# Notebook: a minibinder against a charged, greasy helical face

The problem at this site is mixed chemistry. Greasy side chains lie along the target's helices, but arginines and acidic residues crowd around them. A binder has to cover the first group with hydrophobic surface and answer the second with the right charges, without putting either in the wrong place.

The target is a RING-type domain-containing protein from *Caenorhabditis brenneri*. RING domains are zinc-binding folds common among ubiquitin ligases. Every structure and every binding effect described here is computed, not measured.

Target sequence: MSTTQREDRLRNLQLARIKSETEEIKKKSADADAEIEALEQEIKRLDEGIKNVESTSWQSRFKNNRRLNCRNCGLKCNTTSKKPVALKCRHTICLPCFWQNYVASRDTHLRLNPRPIRVPVIFPCCQQHTNMPYDLIQQNVPKSHTTLQILEICEAE

Starting binder, 69 residues: MTAREIITLIRAFRAETDAERAMDLAYRILDLADNNPGPLVERLRNSPTVRAIRFRLLELFDEAEEAAQ

Predicted complex (target, then binder):
């Protein structure tokens, strides 16, 4: 076998390998596209099951629902000045009420114990205290995304 | 992949009859939809289906409290 024949054979083997790898990549891409299409159709089916029964009725009923009111001050939460806070007890507390109690607890704790510890935030509606870091800033208080999304929908009407 | 998990949980949520279990499923659905990237996840996040689950969750919270009393 000549050097040229050996070089041609090796080149052809490399070309065959590249072709096989290309076909595998094309198949994987087609499979991924088909899965995306199937998921899109399933989302469409799920949405069609809603349109005539649930979504418009829910918006109407929940606009004035008491669960959108802060359990501490009684005022309705909103997406701007009274954002709902995420609590483990799942009660609705607005950010101003949560922050007021956090600051009061932190200031009391500072007077009594200067060493770093966690700050309990207490509300009568919650059996379990929410403990927050000593250096919490108001912007970082966790918000209830679920309640915020409901409020956004209701406020857009 | 995340979108498939969300859809699977939505089907389980729709089949669930116990208020506490349904509420847990709803929270898992909403956590995945709200906290994950991707065009299918974003479509689900903004879909009528997920919107209905947000409103249903408020109802389920009341039902679960009543059952516990």
């Amino acid at each position: 076998m000549s050097t040229t024949q050996r070089e041609d054979r090796l080149r052809n083997l490399q070309l065959a390998r590249i072709k096989s790898e290309t076909e595998e990549i094309k198949k994987k891409s087609a499979d991924a596209d088909a899965e995306i299409e199937a998921l899109e159709q399933e989302i469409k089916r799920l949405d069609e099951g809603i349109k005539n029964v649930e979504s418009t009725s829910w918006q109407s009923r929940f606009k004035n629902n008491r669960r959108l009111n802060c359990r501490n001050c009684g005022l309705k939460c909103n997406t701007t000045s009274k954002k709902p806070v995420a609590l483990k007890c799942r009660h609705t507390i607005c950010l101003p009420c949560f922050w007021q109690n956090y600051v009061a607890s932190r200031d009391t704790h500072l007077r009594l114990n200067p060493r770093p510890i966690r700050v309990p935030v207490i509300f009568p509606c919650c059996q379990q205290h929410t403990n927050m870091p000593y250096d919490l800033i108001q912007q970082n208080v966790p918000k209830s995304h679920t309640t915020l999304q409901i409020l956004e929908i209701c406020e857009a009407e | 992949m995340t979108a498939r998990e969300i859809i699977t949980l939505i089907r389980a949520f729709r089949a669930e009859t116990d208020a506490e279990r349904a509420m847990d499923l709803a929270y898992r659905i909403l956590d995945l939809a709200d906290n994950n990237p991707g065009p299918l996840v974003e479509r689900l996040r903004n879909s009528p289906t997920v919107r209905a689950i947000r409103f249903r969750l408020l109802e389920l919270f009341d039902e679960a409290e009543e059952a516990a009393q």

In the starting model, binder helix 1 lies along target Leu39, Ile43 and Leu46, with binder Arg4 and Arg11 paired to target Glu35 and Glu42. Helix 2 faces target Arg90 and His145, and helix 3 covers Ile36 and Ile43. Helix 4 runs from target Asp47 past Phe62 and Ile150 to Arg67. Each mutant is built on the reference, the best design so far, and replaces it only if predicted to bind better.

## Both ends of helix 4, and the His145 side

For the Thr49→Ser + Phe61→Leu variant, the predicted strength of binding grows by a large margin, and the mutant becomes the reference. Binder residue 49 opens helix 4. Ser49 keeps the side-chain hydrogen bonds to the backbone of target Leu46 and Asp47, along with the other hydrogen bonds to Asp47, probably because it retains the hydroxyl. Only the contact with Leu46's side chain goes. Near the helix's far end, Leu61 still lies against target Arg67 and adds a backbone hydrogen bond to it. Binder Arg11 loses some contact with Glu42. The two mutations cannot be credited separately.

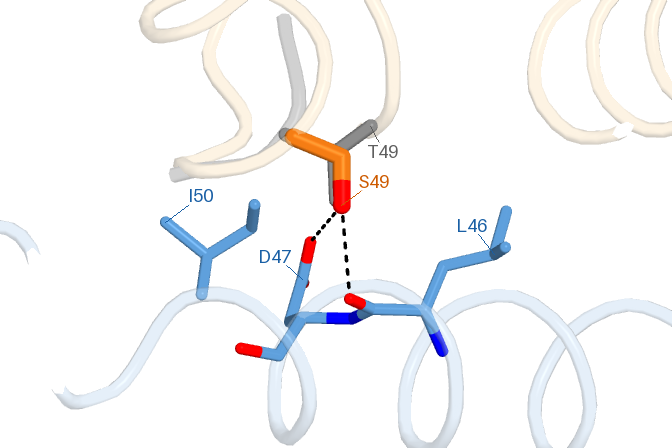
Close-up of Thr49→Ser, with the old side chain in gray, the new one in orange and target Leu46, Asp47 and Ile50 in blue. Only one of the repeated predictions is pictured each time, with dashes for its possible hydrogen bonds; the text counts only contacts that most of the models share.

Entry: Asp34→Glu + Leu44→Ile, binder against the target: a large predicted regression from the reference, which stays. Glu34, on helix 2, has the same charge as Asp34 and still rests against target His145. Ile44, on helix 3, still covers target Ile43. Elsewhere, binder Arg54 loses its hydrogen bond to Thr146. That loss may contribute, but the contacts do not account for so large a drop.

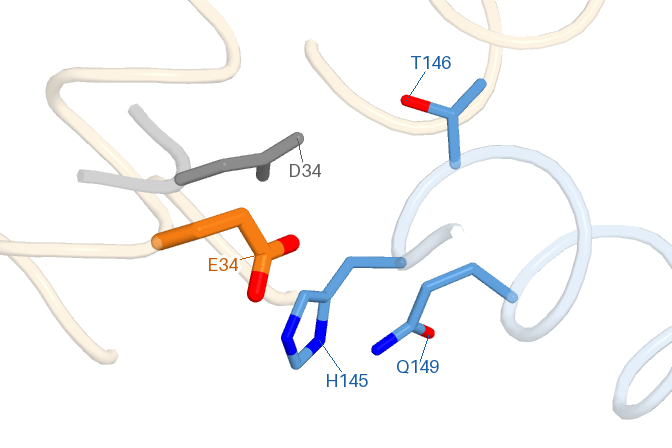
Close-up of Asp34→Glu, with target His145, Thr146 and Gln149.

Following Phe55→Trp + Glu59→Asp, predicted binding to the target is greatly reduced, and the reference is kept. Phe55, midway along helix 4, sits among target Trp58, Phe62, Ile150 and Ile153. Trp55 holds the first three but exchanges Ile153 for Cys154, perhaps because the larger ring system fits this patch less well. Asp59 keeps both the salt bridge to target Arg61 and the contact with Phe62.

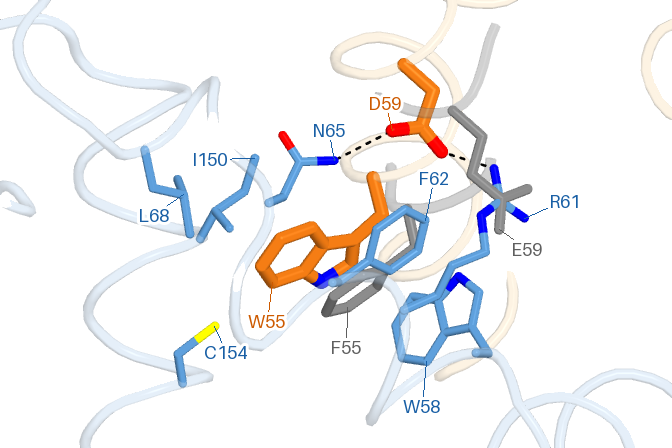
Close-up of Phe55→Trp and Glu59→Asp, with target Trp58, Arg61, Phe62, Asn65, Leu68, Ile150 and Cys154.

## The Leu46 stretch and the Arg67 end

As a result of Arg14→Pro + Glu59→Asp, much of the predicted affinity toward the target is lost; the reference stands. Arg14, on helix 1, hydrogen-bonds through its side chain to the backbone of target Leu46 and lies against Leu46 and Ile50. Pro14 reaches nothing steadily. Proline has no polar side chain to replace that bond and often disrupts helices, a likely reason for the drop. Asp59 again preserves its contacts with Arg61 and Phe62.

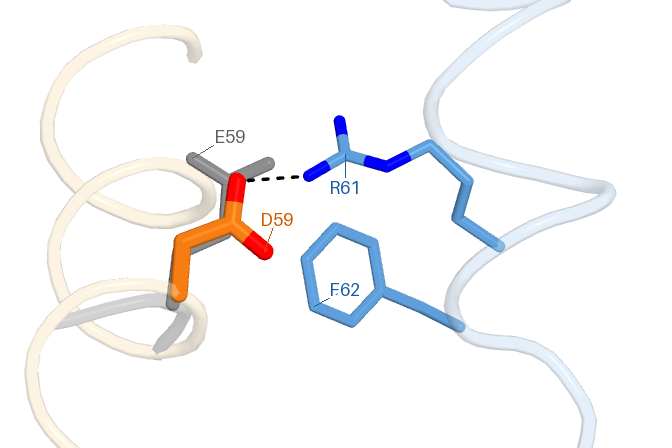
Close-up of Glu59→Asp, with target Arg61 and Phe62.

Relative to the reference, Leu44→Ile + Leu61→Asp makes the predicted interaction with the target weaker, so nothing carries forward. Ile44 still covers target Ile43. Asp61 stays against Arg67 but loses the backbone hydrogen bond and forms no salt bridge. Nearby, binder Asp62 gives up its bonds to Asn65 and Arg67, while Glu65 gains a salt bridge to Arg71 and Leu30 a contact with Thr146. The weakened hold on Arg67 may outweigh these gains.

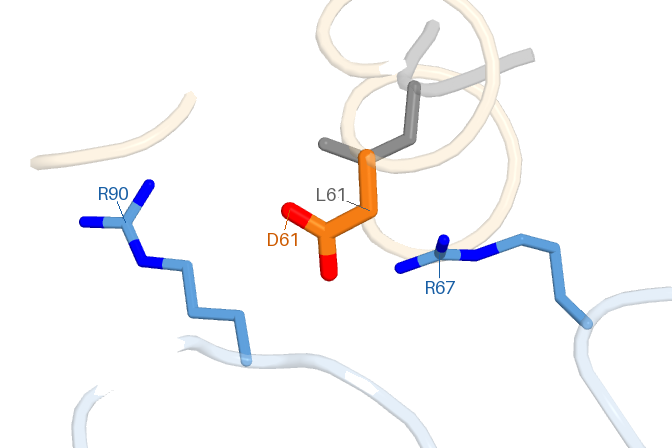
Close-up of Leu61→Asp, with target Arg67 and Arg90.

For the Ala3→Gln + Arg43→Gln variant, the predicted strength of binding shrinks, and the reference remains. Residue 3, on helix 1, only grazes target Leu39 before and after. Gln43, on helix 3, rests against target Ile43 as Arg43 does, though without the positive charge. Binder Asp62 even gains a salt bridge to Arg66, and Arg11 no longer sits close to the like-charged Arg45. The contacts do not explain the result.

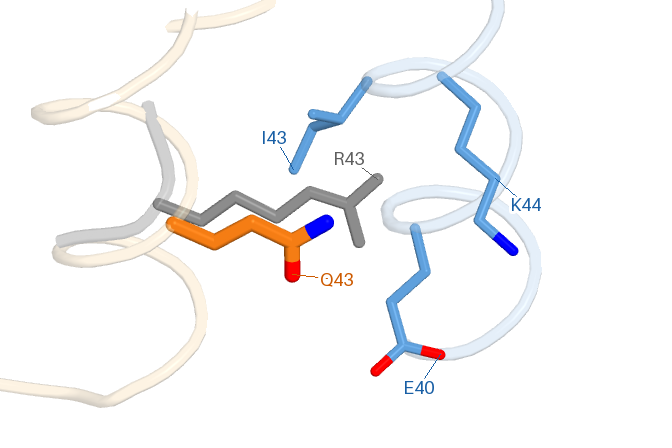
Close-up of Arg43→Gln, with target Glu40, Ile43 and Lys44.

Entry: Glu59→Asp + Leu61→Thr, binder against the target: a predicted regression from the reference, which is retained. Asp59 keeps its salt bridge to target Arg61 and its contact with Phe62. Thr61 still touches Arg67, but the backbone hydrogen bond there disappears. Threonine is also smaller and more polar than leucine, so it probably offers less hydrophobic cover.

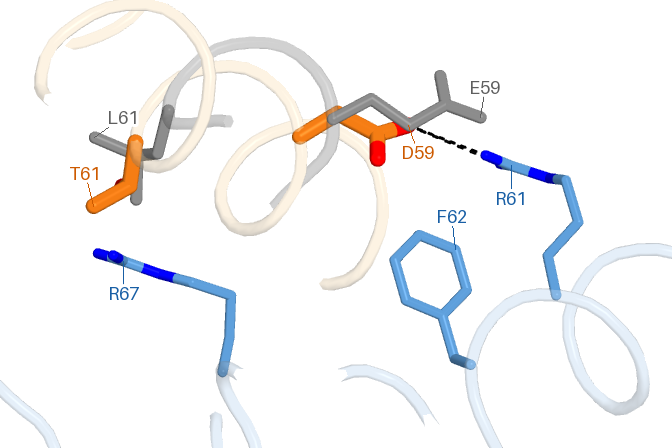
Close-up of Glu59→Asp and Leu61→Thr, with target Arg61, Phe62 and Arg67.

## Helices 2 and 3, facing Ile43 and Arg90

Following Leu30→Ala + Arg43→Tyr, predicted binding to the target is greatly reduced; the reference holds. Residue 30, on helix 2, makes only marginal contact with target Thr146 in either form. Tyr43 still lies against Ile43. Since the listed contacts survive, the missing positive charge at position 43 is one possible cause, but the paired mutation leaves this open.

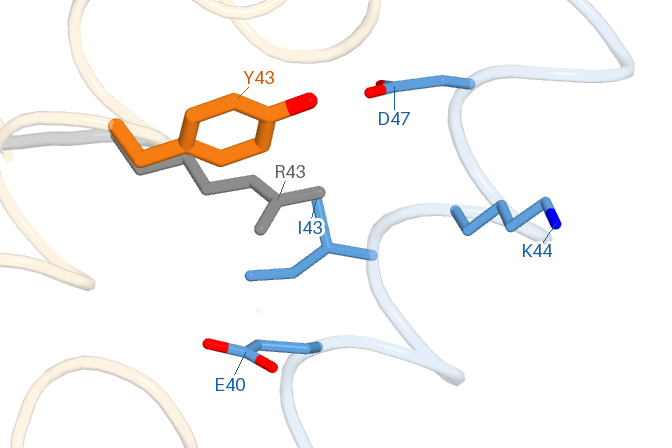
Close-up of Arg43→Tyr, with target Glu40, Ile43, Lys44 and Asp47.

As a result of Leu44→Asp + Glu65→Asp, much of the predicted affinity toward the target is lost, and the reference is unchanged. In the reference, Leu44 covers target Ile43, and Glu65, late in helix 4, forms salt bridges with Arg66 and Arg67. The mutant has no reliable modelled placement, so its new contacts cannot be read. A charged aspartate facing Ile43 is a plausible part of the trouble.

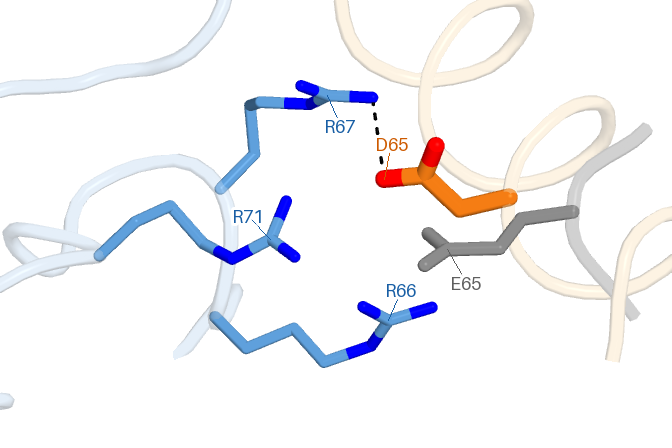
Close-up of Glu65→Asp, with target Arg66, Arg67 and Arg71.

Relative to the reference, Tyr27→Glu + Asp34→Lys makes the predicted interaction with the target weaker, and it is not carried forward. Tyr27, on helix 2, lies against target Arg90; Glu27 does too and adds a salt bridge, as does binder Asp24. Lys34 stays beside His145. Elsewhere, Arg54 loses its hydrogen bond to Thr146, Leu61 its backbone bond to Arg67, and Glu65 its salt bridge to Arg66. These losses may cost more than the new charge pairs return.

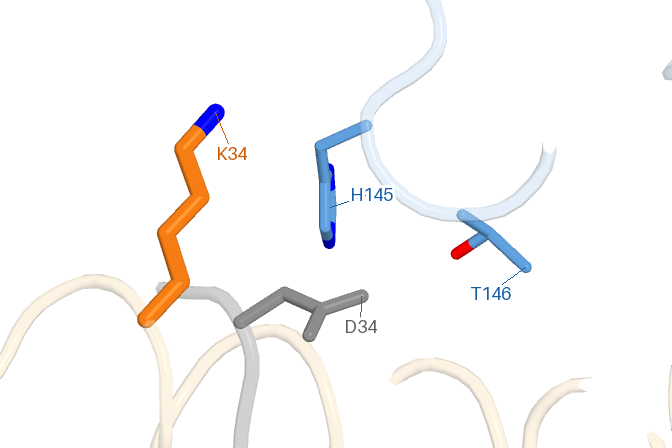
Close-up of Asp34→Lys, with target His145 and Thr146.

For the Met23→Arg + Asn35→Asp variant, the predicted strength of binding grows, and the mutant becomes the reference. Both positions are on helix 2, and neither has steady contact with the target before or after mutation. The interface therefore gives no explanation. An effect on the binder itself is possible, since each mutation replaces an uncharged side chain with a charged one, but which of them matters is unknown.

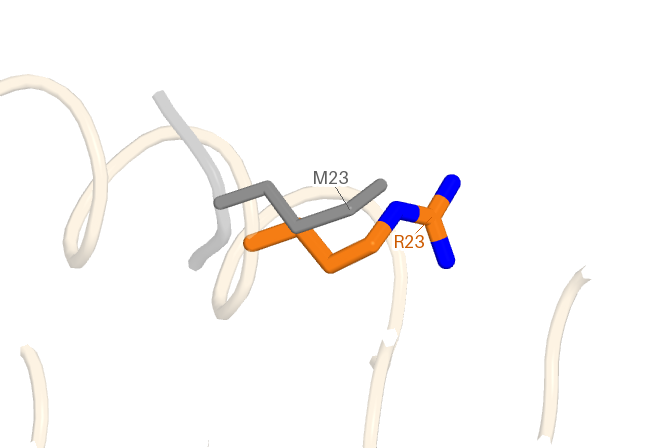
Close-up of Met23→Arg, where no target residue is close enough to be drawn.

## The Phe62 patch and its polar rim

Entry: Phe55→Lys + Asp62→Lys, binder against the target: a large predicted regression from the reference, which stays. Phe55 fills the patch formed by target Trp58, Phe62, Ile150 and Ile153. Asp62 hydrogen-bonds to Asn65 and pairs with Arg66 and Arg67. The mutant's placement is too uncertain to give new contacts. Lysine suits neither spot, being charged among greasy residues at 55 and positive beside arginines at 62, which probably explains the loss.

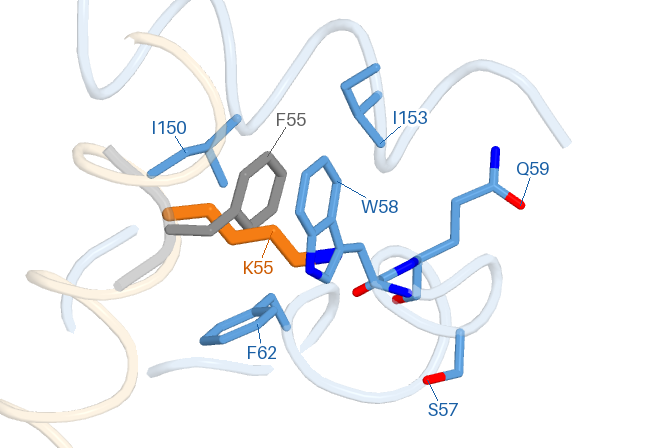
Close-up of Phe55→Lys, the variant laid onto the earlier design's pose, with target Ser57, Trp58, Gln59, Phe62, Ile150 and Ile153.

Following Ser47→Arg + Arg54→Thr, predicted binding to the target is greatly reduced, and the reference is kept. Ser47, in the loop before helix 4, only brushes target Asp47. Arg54 does much more, lying against His145, Thr146 and Gln149 and hydrogen-bonding to the last two. The mutant cannot be placed dependably. Threonine is shorter and uncharged, so it probably cannot replace Arg54's broad reach.

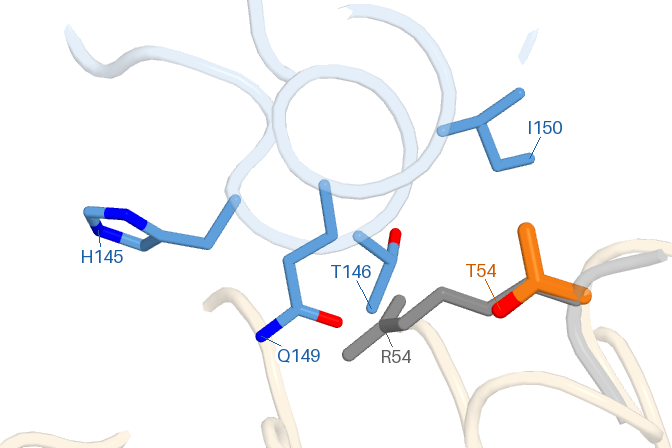
Close-up of Arg54→Thr, with target His145, Thr146, Gln149 and Ile150.

As a result of Leu40→Asn + Glu65→Arg, much of the predicted affinity toward the target is lost; the reference stands. Leu40, on helix 3, sits firmly against target Ile36, Leu39 and Glu40, whereas Asn40 makes only glancing contact with them and Ile43. Arg65 replaces two salt bridges with like charge near Arg66 and Arg67. Lost greasy contact and charge repulsion both plausibly contribute.

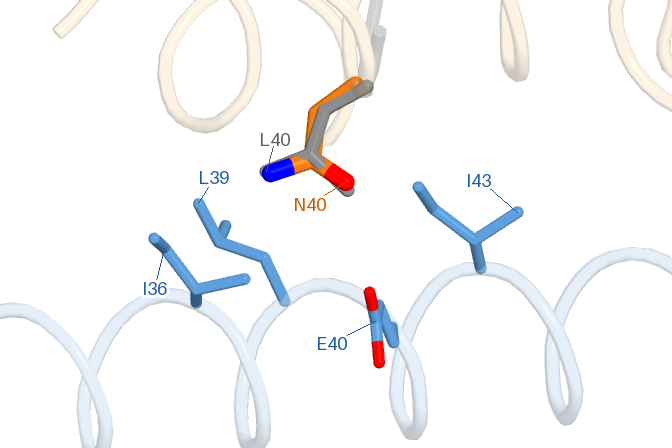
Close-up of Leu40→Asn, with target Ile36, Leu39, Glu40 and Ile43.

## Helix 1 against Leu39 and Leu46, and the helix 4 tail

Relative to the reference, Ile7→Arg + Glu59→Ala makes the predicted interaction with the target much weaker, and the reference remains. Ile7 is central to helix 1's contact, touching target Leu39, Glu42, Ile43 and Leu46. Glu59 supplies the salt bridge to Arg61. No trustworthy pose shows what replaces them, but a charged side chain is probably a poor substitute for isoleucine here.

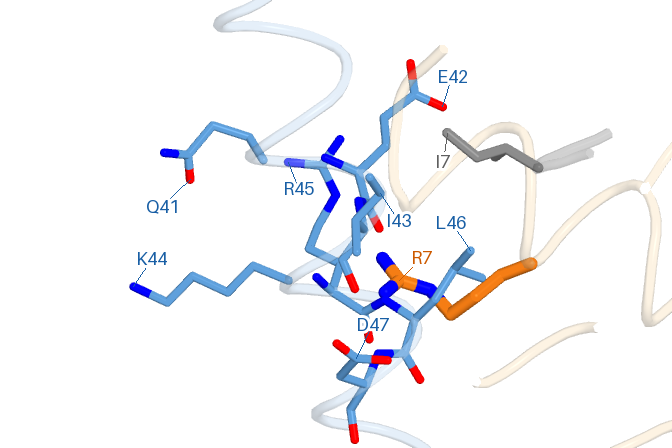
Close-up of Ile7→Arg, the variant laid onto the earlier design's pose, with target Gln41, Glu42, Ile43, Lys44, Arg45, Leu46 and Asp47.

For the Ile7→Glu + Leu61→Glu variant, the predicted strength of binding shrinks by a large margin, leaving the reference in place. Glu7 loses target Leu39 and Ile43, keeping only Glu42 and Leu46. It also sets a negative charge beside Glu42, a likely source of repulsion. Glu61 stays against Arg67 without the backbone hydrogen bond, although binder Leu58 gains contact there.

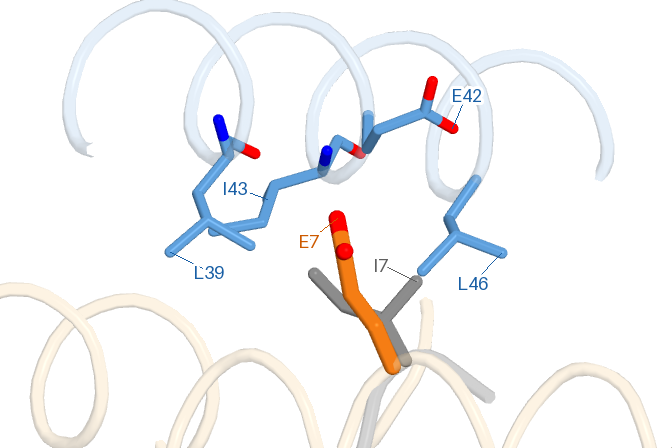
Close-up of Ile7→Glu, with target Leu39, Glu42, Ile43 and Leu46.

Entry: Leu58→Met + Glu65→Arg, binder against the target: a predicted regression from the reference, which is retained. Met58, on helix 4, keeps target Phe62 and Ile150 and adds Arg67. Arg65 gives up both salt bridges and sits near the like-charged Arg67, a probable penalty. Binder Asn46 also loses its hydrogen bond to Gln149.

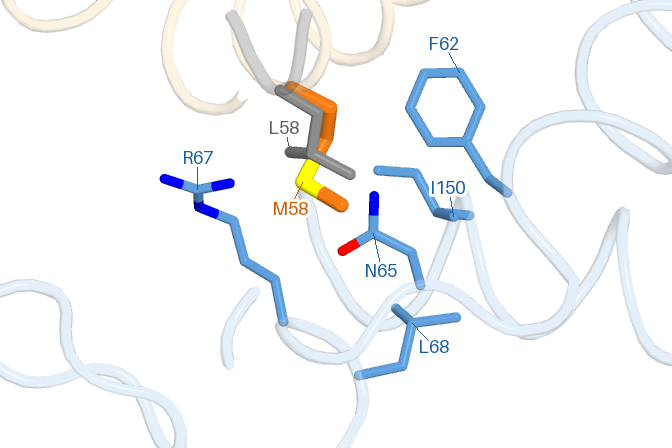
Close-up of Leu58→Met, with target Phe62, Asn65, Arg67, Leu68 and Ile150.

Following Ala3→Glu + Leu44→Gln, predicted binding to the target is greatly reduced, and the reference does not change. Ala3 only skims target Leu39, while Leu44 covers Ile43. The mutant has no dependable pose. Polar glutamine is probably a weaker partner for Ile43 than leucine, though Glu3 may also contribute.

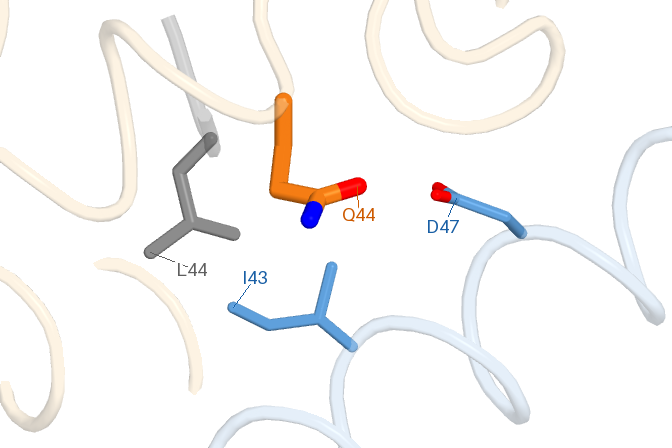
Close-up of Leu44→Gln, the variant laid onto the earlier design's pose, with target Ile43 and Asp47.

## The whole interface

The best design overall carries Thr49→Ser, Phe61→Leu, Met23→Arg and Asn35→Asp. It is predicted to bind far more strongly than the starting binder, and its modelled interface is confident.

Final binder: MTAREIITLIRAFRAETDAERARDLAYRILDLADDNPGPLVERLRNSPSVRAIRFRLLELLDEAEEAAQ

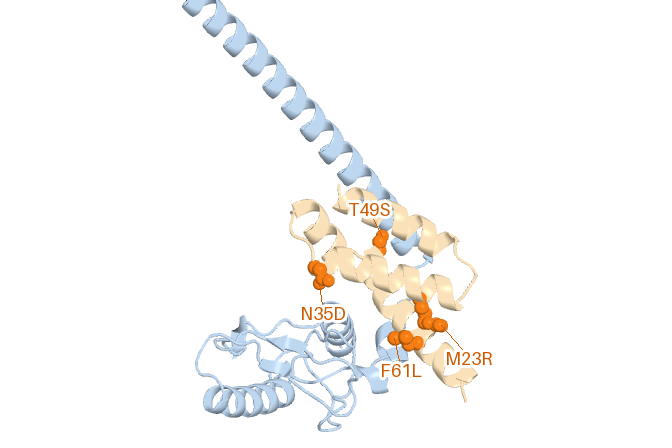
The whole final complex, with the target in pale blue, the binder in pale orange and the side chains that differ from the start as orange spheres.

## What this target wants from a binder

The predictions favor a hydrophobic core made by binder Ile7, Leu40, Leu44, Phe55 and Leu58, set against target Leu39, Ile43, Phe62 and Ile150. Polar or charged replacements at 7, 40, 44 and 55 all accompany large predicted losses. Closer substitutes, such as isoleucine at 44, tryptophan at 55 or methionine at 58, also come with losses, but always beside a second mutation.

Around that core, charge should be complementary. Acidic Asp62 and Glu65 suit target Arg66 and Arg67, and arginine at 65 does poorly in both mutants that carry it. Glu59 answers Arg61; aspartate keeps that contact, yet every mutant containing it is predicted to be worse, so its own cost is unclear. Arg14 and Arg54 reach polar partners that proline and threonine are unlikely to serve. Position 43 seems to prefer arginine, for reasons the contacts leave open.

At position 49, a small hydroxyl side chain holds the Leu46–Asp47 stretch. At 61, leucine is favored over the aspartate, threonine and glutamate tried, despite the arginine nearby. The main things to avoid are charge within the greasy core, positive charge beside Arg66 and Arg67, and proline at position 14. Because every mutant here carries two mutations, these remain leanings of the predictions, not isolated effects.